Scientist: The target is an (S)-ureidoglycine aminohydrolase cupin domain-containing protein from Microbacteriaceae: MTQHVAVTDVFERIADAGPLQAPLGTSTTGPTQTWLEEFTSDSEKGVHTGFWRCDPGVSEWDFAEIGEVIHVLRGRMTVTEQGGEPVALGPGDVASFPIGWKGTWEITETLEKFYVML

The starting nanobody, numbered sequentially along its chain, is: QVQLQESGGGLVAAGGSLRLSCAASGNVSSIFLMGWYRQAPGKERELVASIFFYGIKHYADSVKGRFTISRDNAKNTVYLAMASLKPEDTAVYYCAASESQLALVRPSDVAIYDYWGQGTQVTVSS

Co-folded model of the target and the binder:
């Protein structure tokens, strides 16, 4: 059966997921509020998708064994891989954090994204 | 370095409800996933439910719709709300935790869990 959701409906109801916590994303600027709504979850294939909101702040991310692809729906962020140059992301942009990616996410305007973790 | 302490087990009539708690202490900032396994006499441990650090949840088919896993980040505590309990839910319930990101994709693989609680008995009478 086709699963579907309107993005605007998701972010009107999205549930409080508490502050961003280690170990995947570790806030360096103090508690940063997050919200989560899962969309699809297939543990046999190891693929999880959903919607995430996060307030402004700086955090360290370490994709040691899993990756993430994001589609930014609202907000602004800059991501900087260790040893690399900053990349600015805004609404409409897509970014990939493959296994081995380690770096910094700086959210400057409350971010809303669709994600795929694999 | 991480200790897990379960509570909330007990005896309950079929159709009833229980809520298990698992408090984590120690170096908890390295934990990607916490979850609940259960083991009935003469059977292997089986995954019941897990919650990944983002809040991503997984449930065994046998409990989906009846059990709810949740997390209180301020208390480093994971809860398992069990409703519509059946005699076949009778087991020792173990809290488990993993420092591996692979727990997201292999939550049923016992080998990836680094820490285990002592277990709490749940008995559902017919």
């Amino acid at each position: 059966m086709t699963q579907h959701v309107a993005v605007t409906d998701v972010f009107e109801r999205i549930a409080d997921a508490g502050p961003l916590q280690a170990p995947l994303g570790t806030s360096t600027t103090g508690p940063t509020q997050t919200w989560l709504e899962e969309f699809t979850s297939d543990s046999e294939k190891g693929v999880h998708t959903g919607f995430w909101r996060c307030d402004p702040g700086v955090s360290e991310w370490d994709f040691a064994e899993i990756g993430e692809v994001i589609h930014v729906l609202r907000g602004r962020m800059t991501v900087t891989e260790q040893g690399g140059e900053p990349v600015a992301l805004g609404p409409g942009d897509v970014a990939s954090f493959p296994i081995g990616w380690k770096g910094t996410w700086e959210i400057t305007e409350t971010l809303e994204k669709f994600y795929v973790m694999l | 370095q991480v200790q897990l302490q379960e509570s909330g087990g007990g005896l309950v009539a079929a159709g009833g409800s229980l809520r298990l708690s698992c408090a984590a202490s120690g170096n908890v900032s390295s934990i990607f996933l916490m979850g609940w396994y259960r083991q009935a006499p003469g059977k292997e441990r089986e995954l019941v439910a897990s919650i990944f650090f983002y809040g991503i949840k997984h449930y065994a088919d046998s409990v989906k719709g009846r059990f709810t896993i949740s997390r209180d980040n301020a208390k480093n505590t994971v809860y398992l709300a069990m409703a519509s309990l059946k005699p076949e839910d009778t087991a020792v319930y173990y809290c488990a935790a993993s420092e591996s990101q692979l727990a997201l994709v292999r939550p049923s693989d016992v080998a990836i869990y680094d820490y285990w609680g002592q277990g709490t008995q749940v008995t559902v009478s017919s």

Colleague: All structures and outcomes here are a model's predictions, plausible but untested by experiment.

Scientist: What do the binder mutations F53V and L104R do in the first trial?

Colleague: Predicted affinity falls. F53 in CDR2 lies against the target's Q21, P23 and L24, while L104 in CDR3 meets its H48 and M117. The variant has no reliable placement, so I can only infer that valine covers too little surface, or that charged arginine suits a greasy site poorly.

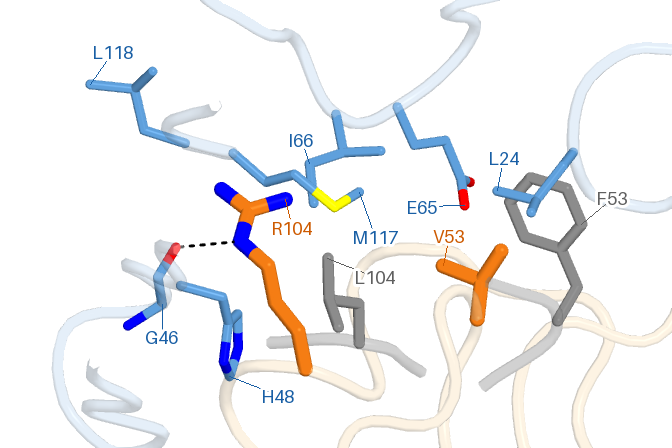
L104R and F53V near target L24, H48 and M117, with old side chains gray, new ones orange and target residues blue. Each close-up shows one of several predicted models, with close polar atoms joined by dashes; a bond that most other predictions lack is treated as absent in the text.

Scientist: What about I56Y with Q101Y?

Colleague: That is a poorer predicted binder. I56 in CDR2 touches target E38, H48 and Y115. Q101 in CDR3 hydrogen-bonds to the target backbone at D62, A64, E65 and I66. The new pose is uncertain, but a tyrosine would struggle to reproduce the bonds of glutamine's amide.

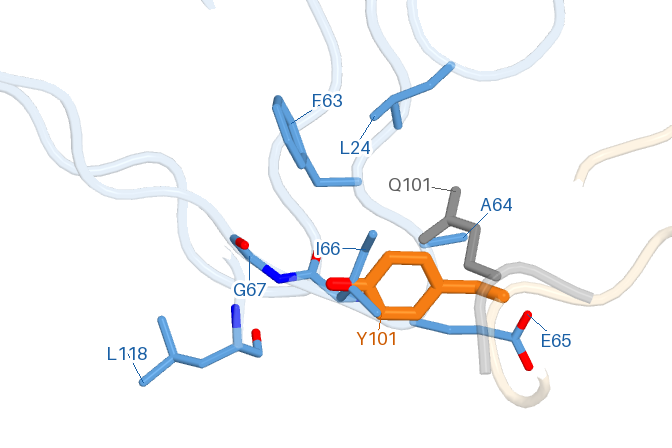
Q101Y laid onto the parent's pose, near target A64, E65 and I66.

Scientist: And Y54F with V105F?

Colleague: The pair scores below the parent sequence. Y54 in CDR2 contacts target W52, W61 and M117 and hydrogen-bonds to E68 and K113, while V105 in CDR3 rests on target G46. Phenylalanine lacks tyrosine's bonding hydroxyl, though without a dependable pose I can't say which mutation matters.

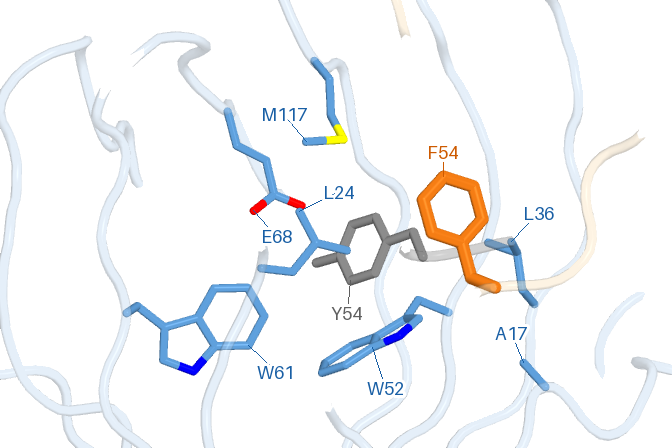
Y54F among target W52, W61, E68 and M117.

Scientist: How do F53W and H58D fare?

Colleague: They are predicted to stabilize the complex, and this becomes the parent sequence. W53 stays on the target's P23 and L24, extends to L20, A22, G25 and W61, and hydrogen-bonds to the backbone of Q21 and A22. A broader ring with an NH donor plausibly suits this loop. D58, also in CDR2, keeps histidine's hydrogen bond to target S43 but loses its packing there. Either mutation could contribute.

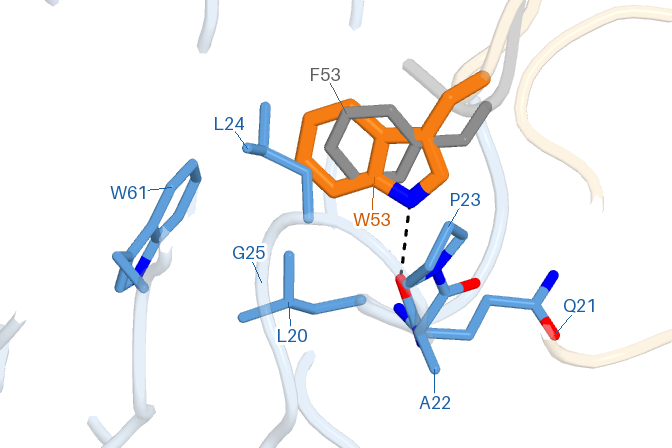
F53W beside target L20 through G25 and W61.

Scientist: What happens with S100P and P107R?

Colleague: Predicted affinity falls sharply. Both are in CDR3, where S100 hydrogen-bonds to target E65 and P107 leans on S43 in a target helix. No clear pose emerges. Proline cannot donate a hydrogen bond, and adding one proline while removing another may reshape the loop.

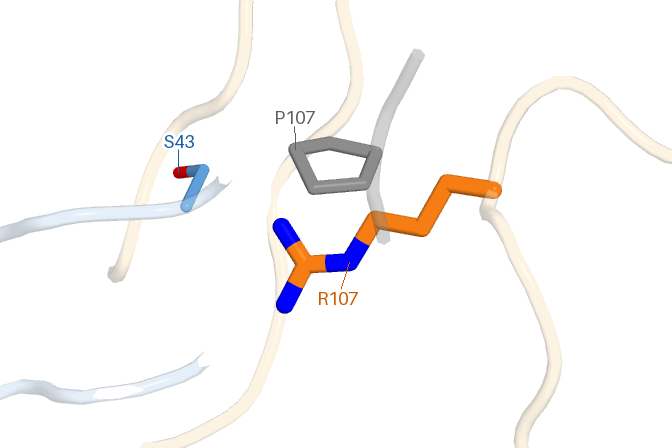
P107R beside target S43.

Scientist: Next, I56L with P107K?

Colleague: It scores far below the parent sequence, where I56 touches target E38 and P107 meets S43. Leucine moves the side chain's branch point, and lysine replaces a rigid ring with a flexible, charged chain. Either might disturb the fit, but the model cannot place the variant with confidence.

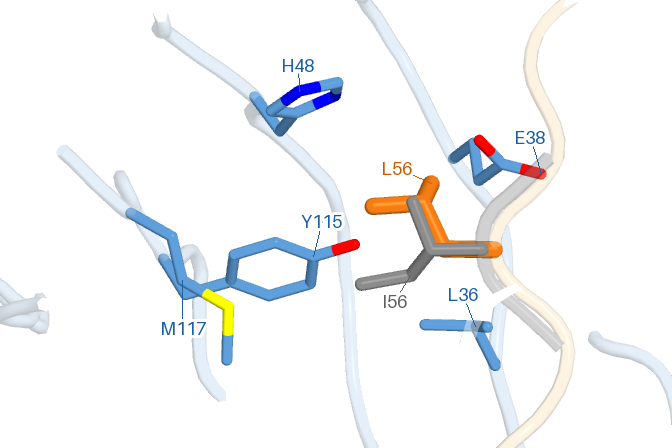
I56L laid onto the parent's pose, near target E38, H48 and Y115.

Scientist: What do S100E and L102V give?

Colleague: A poorer predicted binder. Both CDR3 residues meet target E65, serine through a hydrogen bond and leucine through packing. The resulting pose is doubtful, but glutamate would bring like charges together, and the shorter valine might not reach.

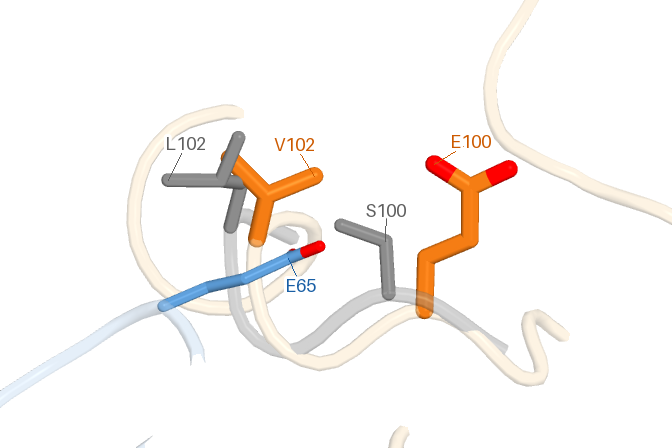
L102V and S100E near target E65.

Scientist: How about D58N with P107I?

Colleague: They are predicted to destabilize the complex greatly. Both original residues contact target S43, and the variant has no trustworthy pose. Asparagine could still hydrogen-bond, so the contacts explain little. The loss of aspartate's charge or proline's rigidity may matter.

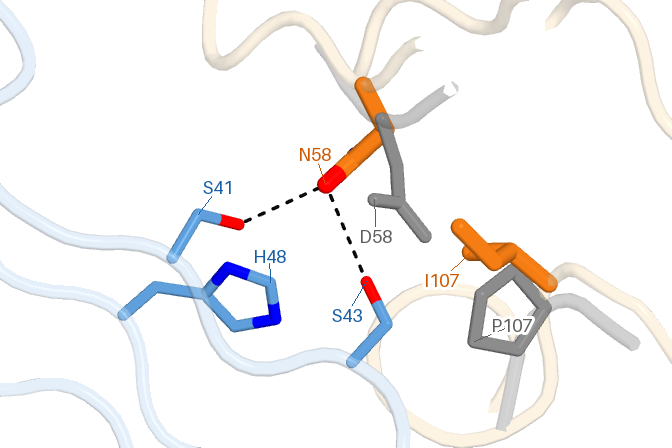
D58N and P107I near target S41, S43 and H48.

Scientist: And L104F with P107M?

Colleague: Predicted affinity drops. L104 nestles against target H48 and M117, with its backbone hydrogen-bonded to H48, and P107 sits on S43. Both replacements are hydrophobic, yet the placement becomes uncertain, which suggests that shape matters here too.

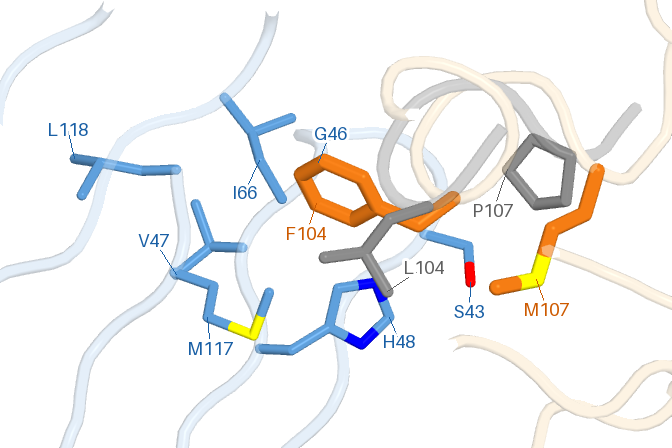
L104F and P107M near target S43, H48 and M117.

Scientist: Where do F52Y and Q101V land?

Colleague: Far below the parent sequence. F52 in CDR2 lies on target I66, where an added hydroxyl may be unwelcome. Valine at 101 cannot make glutamine's side-chain hydrogen bonds to the target backbone. Both explanations are inferences, since the pose is unresolved.

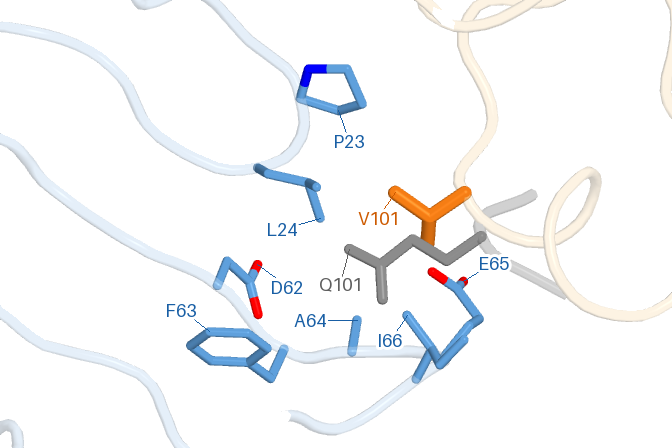
Q101V beside target D62 through I66.

Scientist: What if Y54F is paired with L102F?

Colleague: That is a much poorer predicted binder, with no convincing pose. In this parent sequence, Y54 lies against target W52 and W61, and L102 against E65. A bulky ring at 102 might crowd that glutamate, but the contacts don't settle the cause.

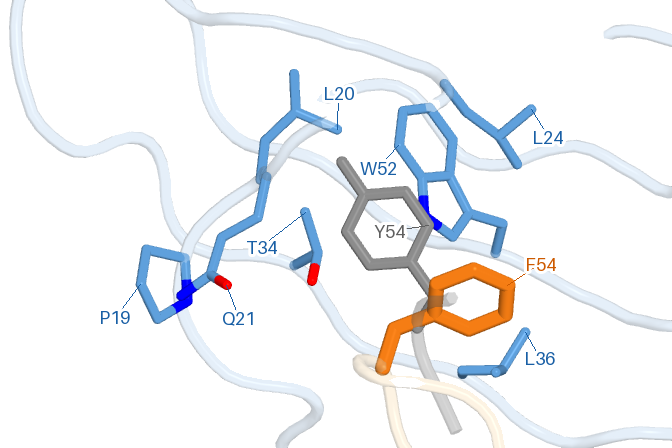
Y54F near target L20, L36 and W52.

Scientist: And G55T together with S100P?

Colleague: Predicted affinity falls steeply. G55 in CDR2 only grazes target L36 and E38, but threonine may lack room or restrict the backbone. Proline again removes the serine that bonds to target E65. The pose is unreliable, so neither can be singled out.

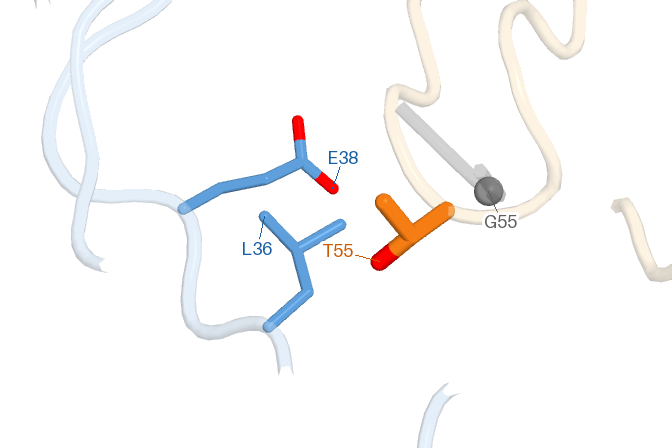
G55T laid onto the parent's pose, near target L36 and E38.

Scientist: What does S30N with V105F do?

Colleague: It scores above the parent sequence and replaces it. Position 30 in CDR1 just brushes target P23, before and after. Where V105 touched only target G46, F105 also reaches H48, I66, M117 and L118. Filling that largely hydrophobic patch is the likelier explanation, although it isn't isolated, and V105F lost earlier with a different partner and parent.

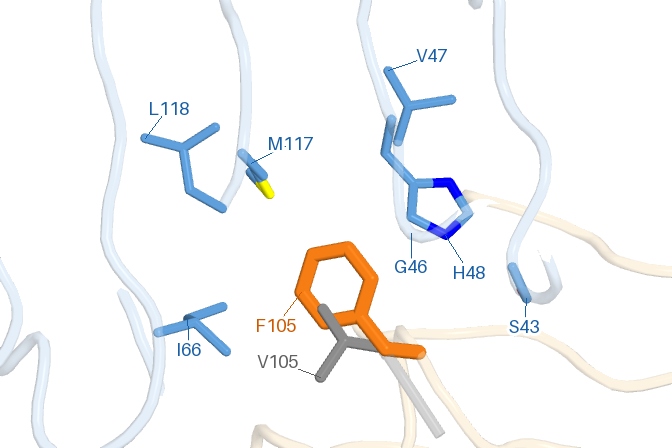
V105F among target G46, H48, I66, M117 and L118.

Scientist: How do N30E and F32A compare?

Colleague: Predicted affinity is essentially unchanged, and the parent sequence stays. Residue 30 remains at the fringe of target P23. F32, also in CDR1, lies on target P23 and L24, whereas alanine only skims P23. That packing seems dispensable, unless the glutamate compensates.

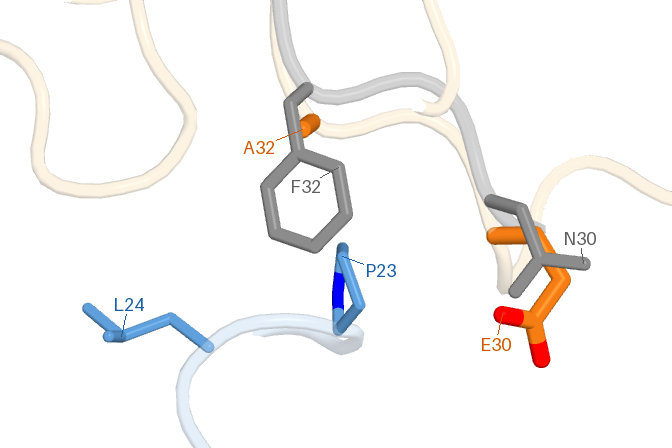
F32A and N30E near target P23 and L24.

Scientist: What about W53Y with Y54F?

Colleague: They are predicted to destabilize the complex. Y53 still covers target Q21 through L24, but loses L20 and W61, and its hydrogen bonds shift from the backbone of Q21 and A22 to that of L24 and G25. Residue 54 trades target L20, W52 and W61 for M117. The smaller ring at 53 may span this surface less well, though either mutation could be responsible.

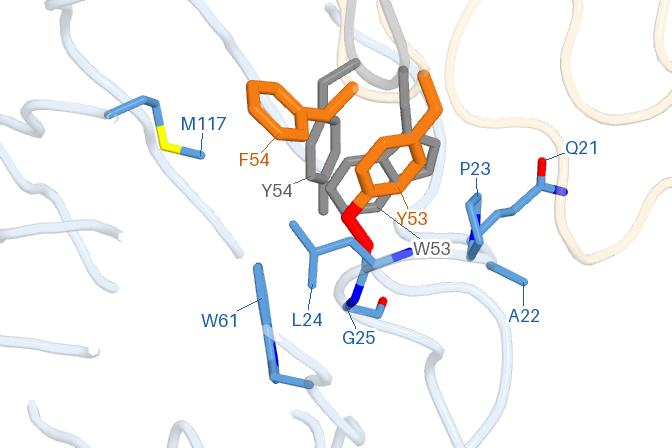
W53Y and Y54F near target Q21 through G25, W61 and M117.

Scientist: And M34T with Y54G?

Colleague: This is a better predicted binder, and both mutations carry forward. Residue 34 in CDR1 has no lasting target contact in either form. G54 gives up tyrosine's packing on target L20, W52 and W61 and only grazes A17 and L36. W53 also loses its packing on Q21 and A22 and its bond to A22. The contacts don't explain the gain. Glycine might relieve strain in CDR2, or threonine might help indirectly.

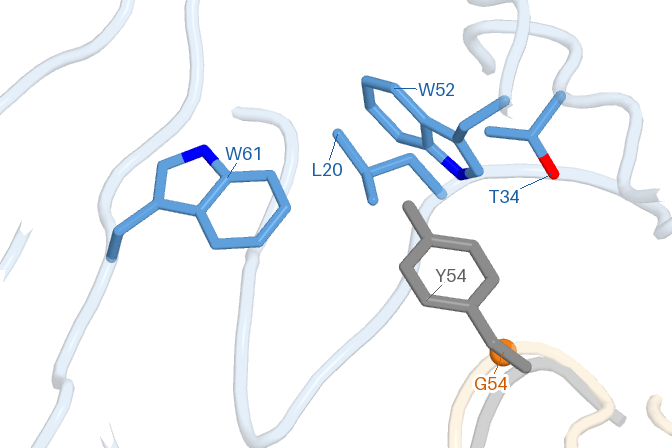
Y54G near target L20, W52 and W61.

Scientist: Which design is best overall?

Colleague: The one carrying S30N, M34T, F53W, Y54G, H58D and V105F. It is a far better predicted binder than the start, with a confidently modelled interface: QVQLQESGGGLVAAGGSLRLSCAASGNVSNIFLTGWYRQAPGKERELVASIFWGGIKDYADSVKGRFTISRDNAKNTVYLAMASLKPEDTAVYYCAASESQLALFRPSDVAIYDYWGQGTQVTVSS

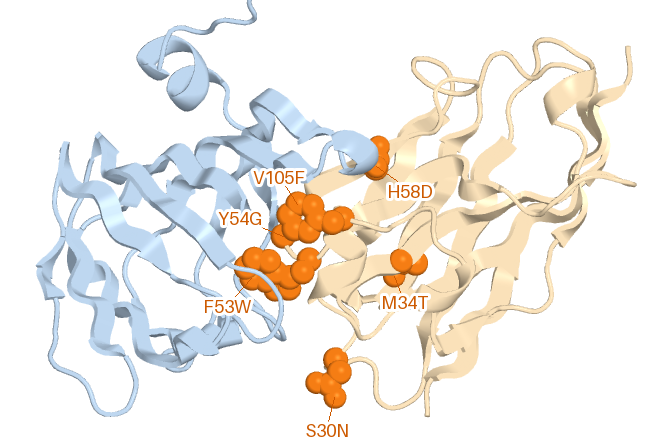
The final complex, with the target pale blue, the binder pale orange and side chains that differ from the start as orange spheres.

Scientist: So what does this target want from a binder?

Colleague: The predictions favor large aromatics at two binder positions: tryptophan at 53, across the target's L20 to G25 stretch and W61, and phenylalanine at 105, against H48, I66, M117 and L118. Nonpolar F52, I56 and L104 add packing around the latter patch. On the polar side, they favor glutamine at 101 for the target backbone from D62 to I66, serine at 100 and leucine at 102 for target E65, and aspartate at 58 with proline at 107 for target S43. Positions 30 and 32 look tolerant, and 54 needs no ring.

They argue against replacing Q101, L104 or P107, putting proline or an acid at 100, or using phenylalanine at 54. Since the mutations all came in pairs, these preferences are inferences about individual positions.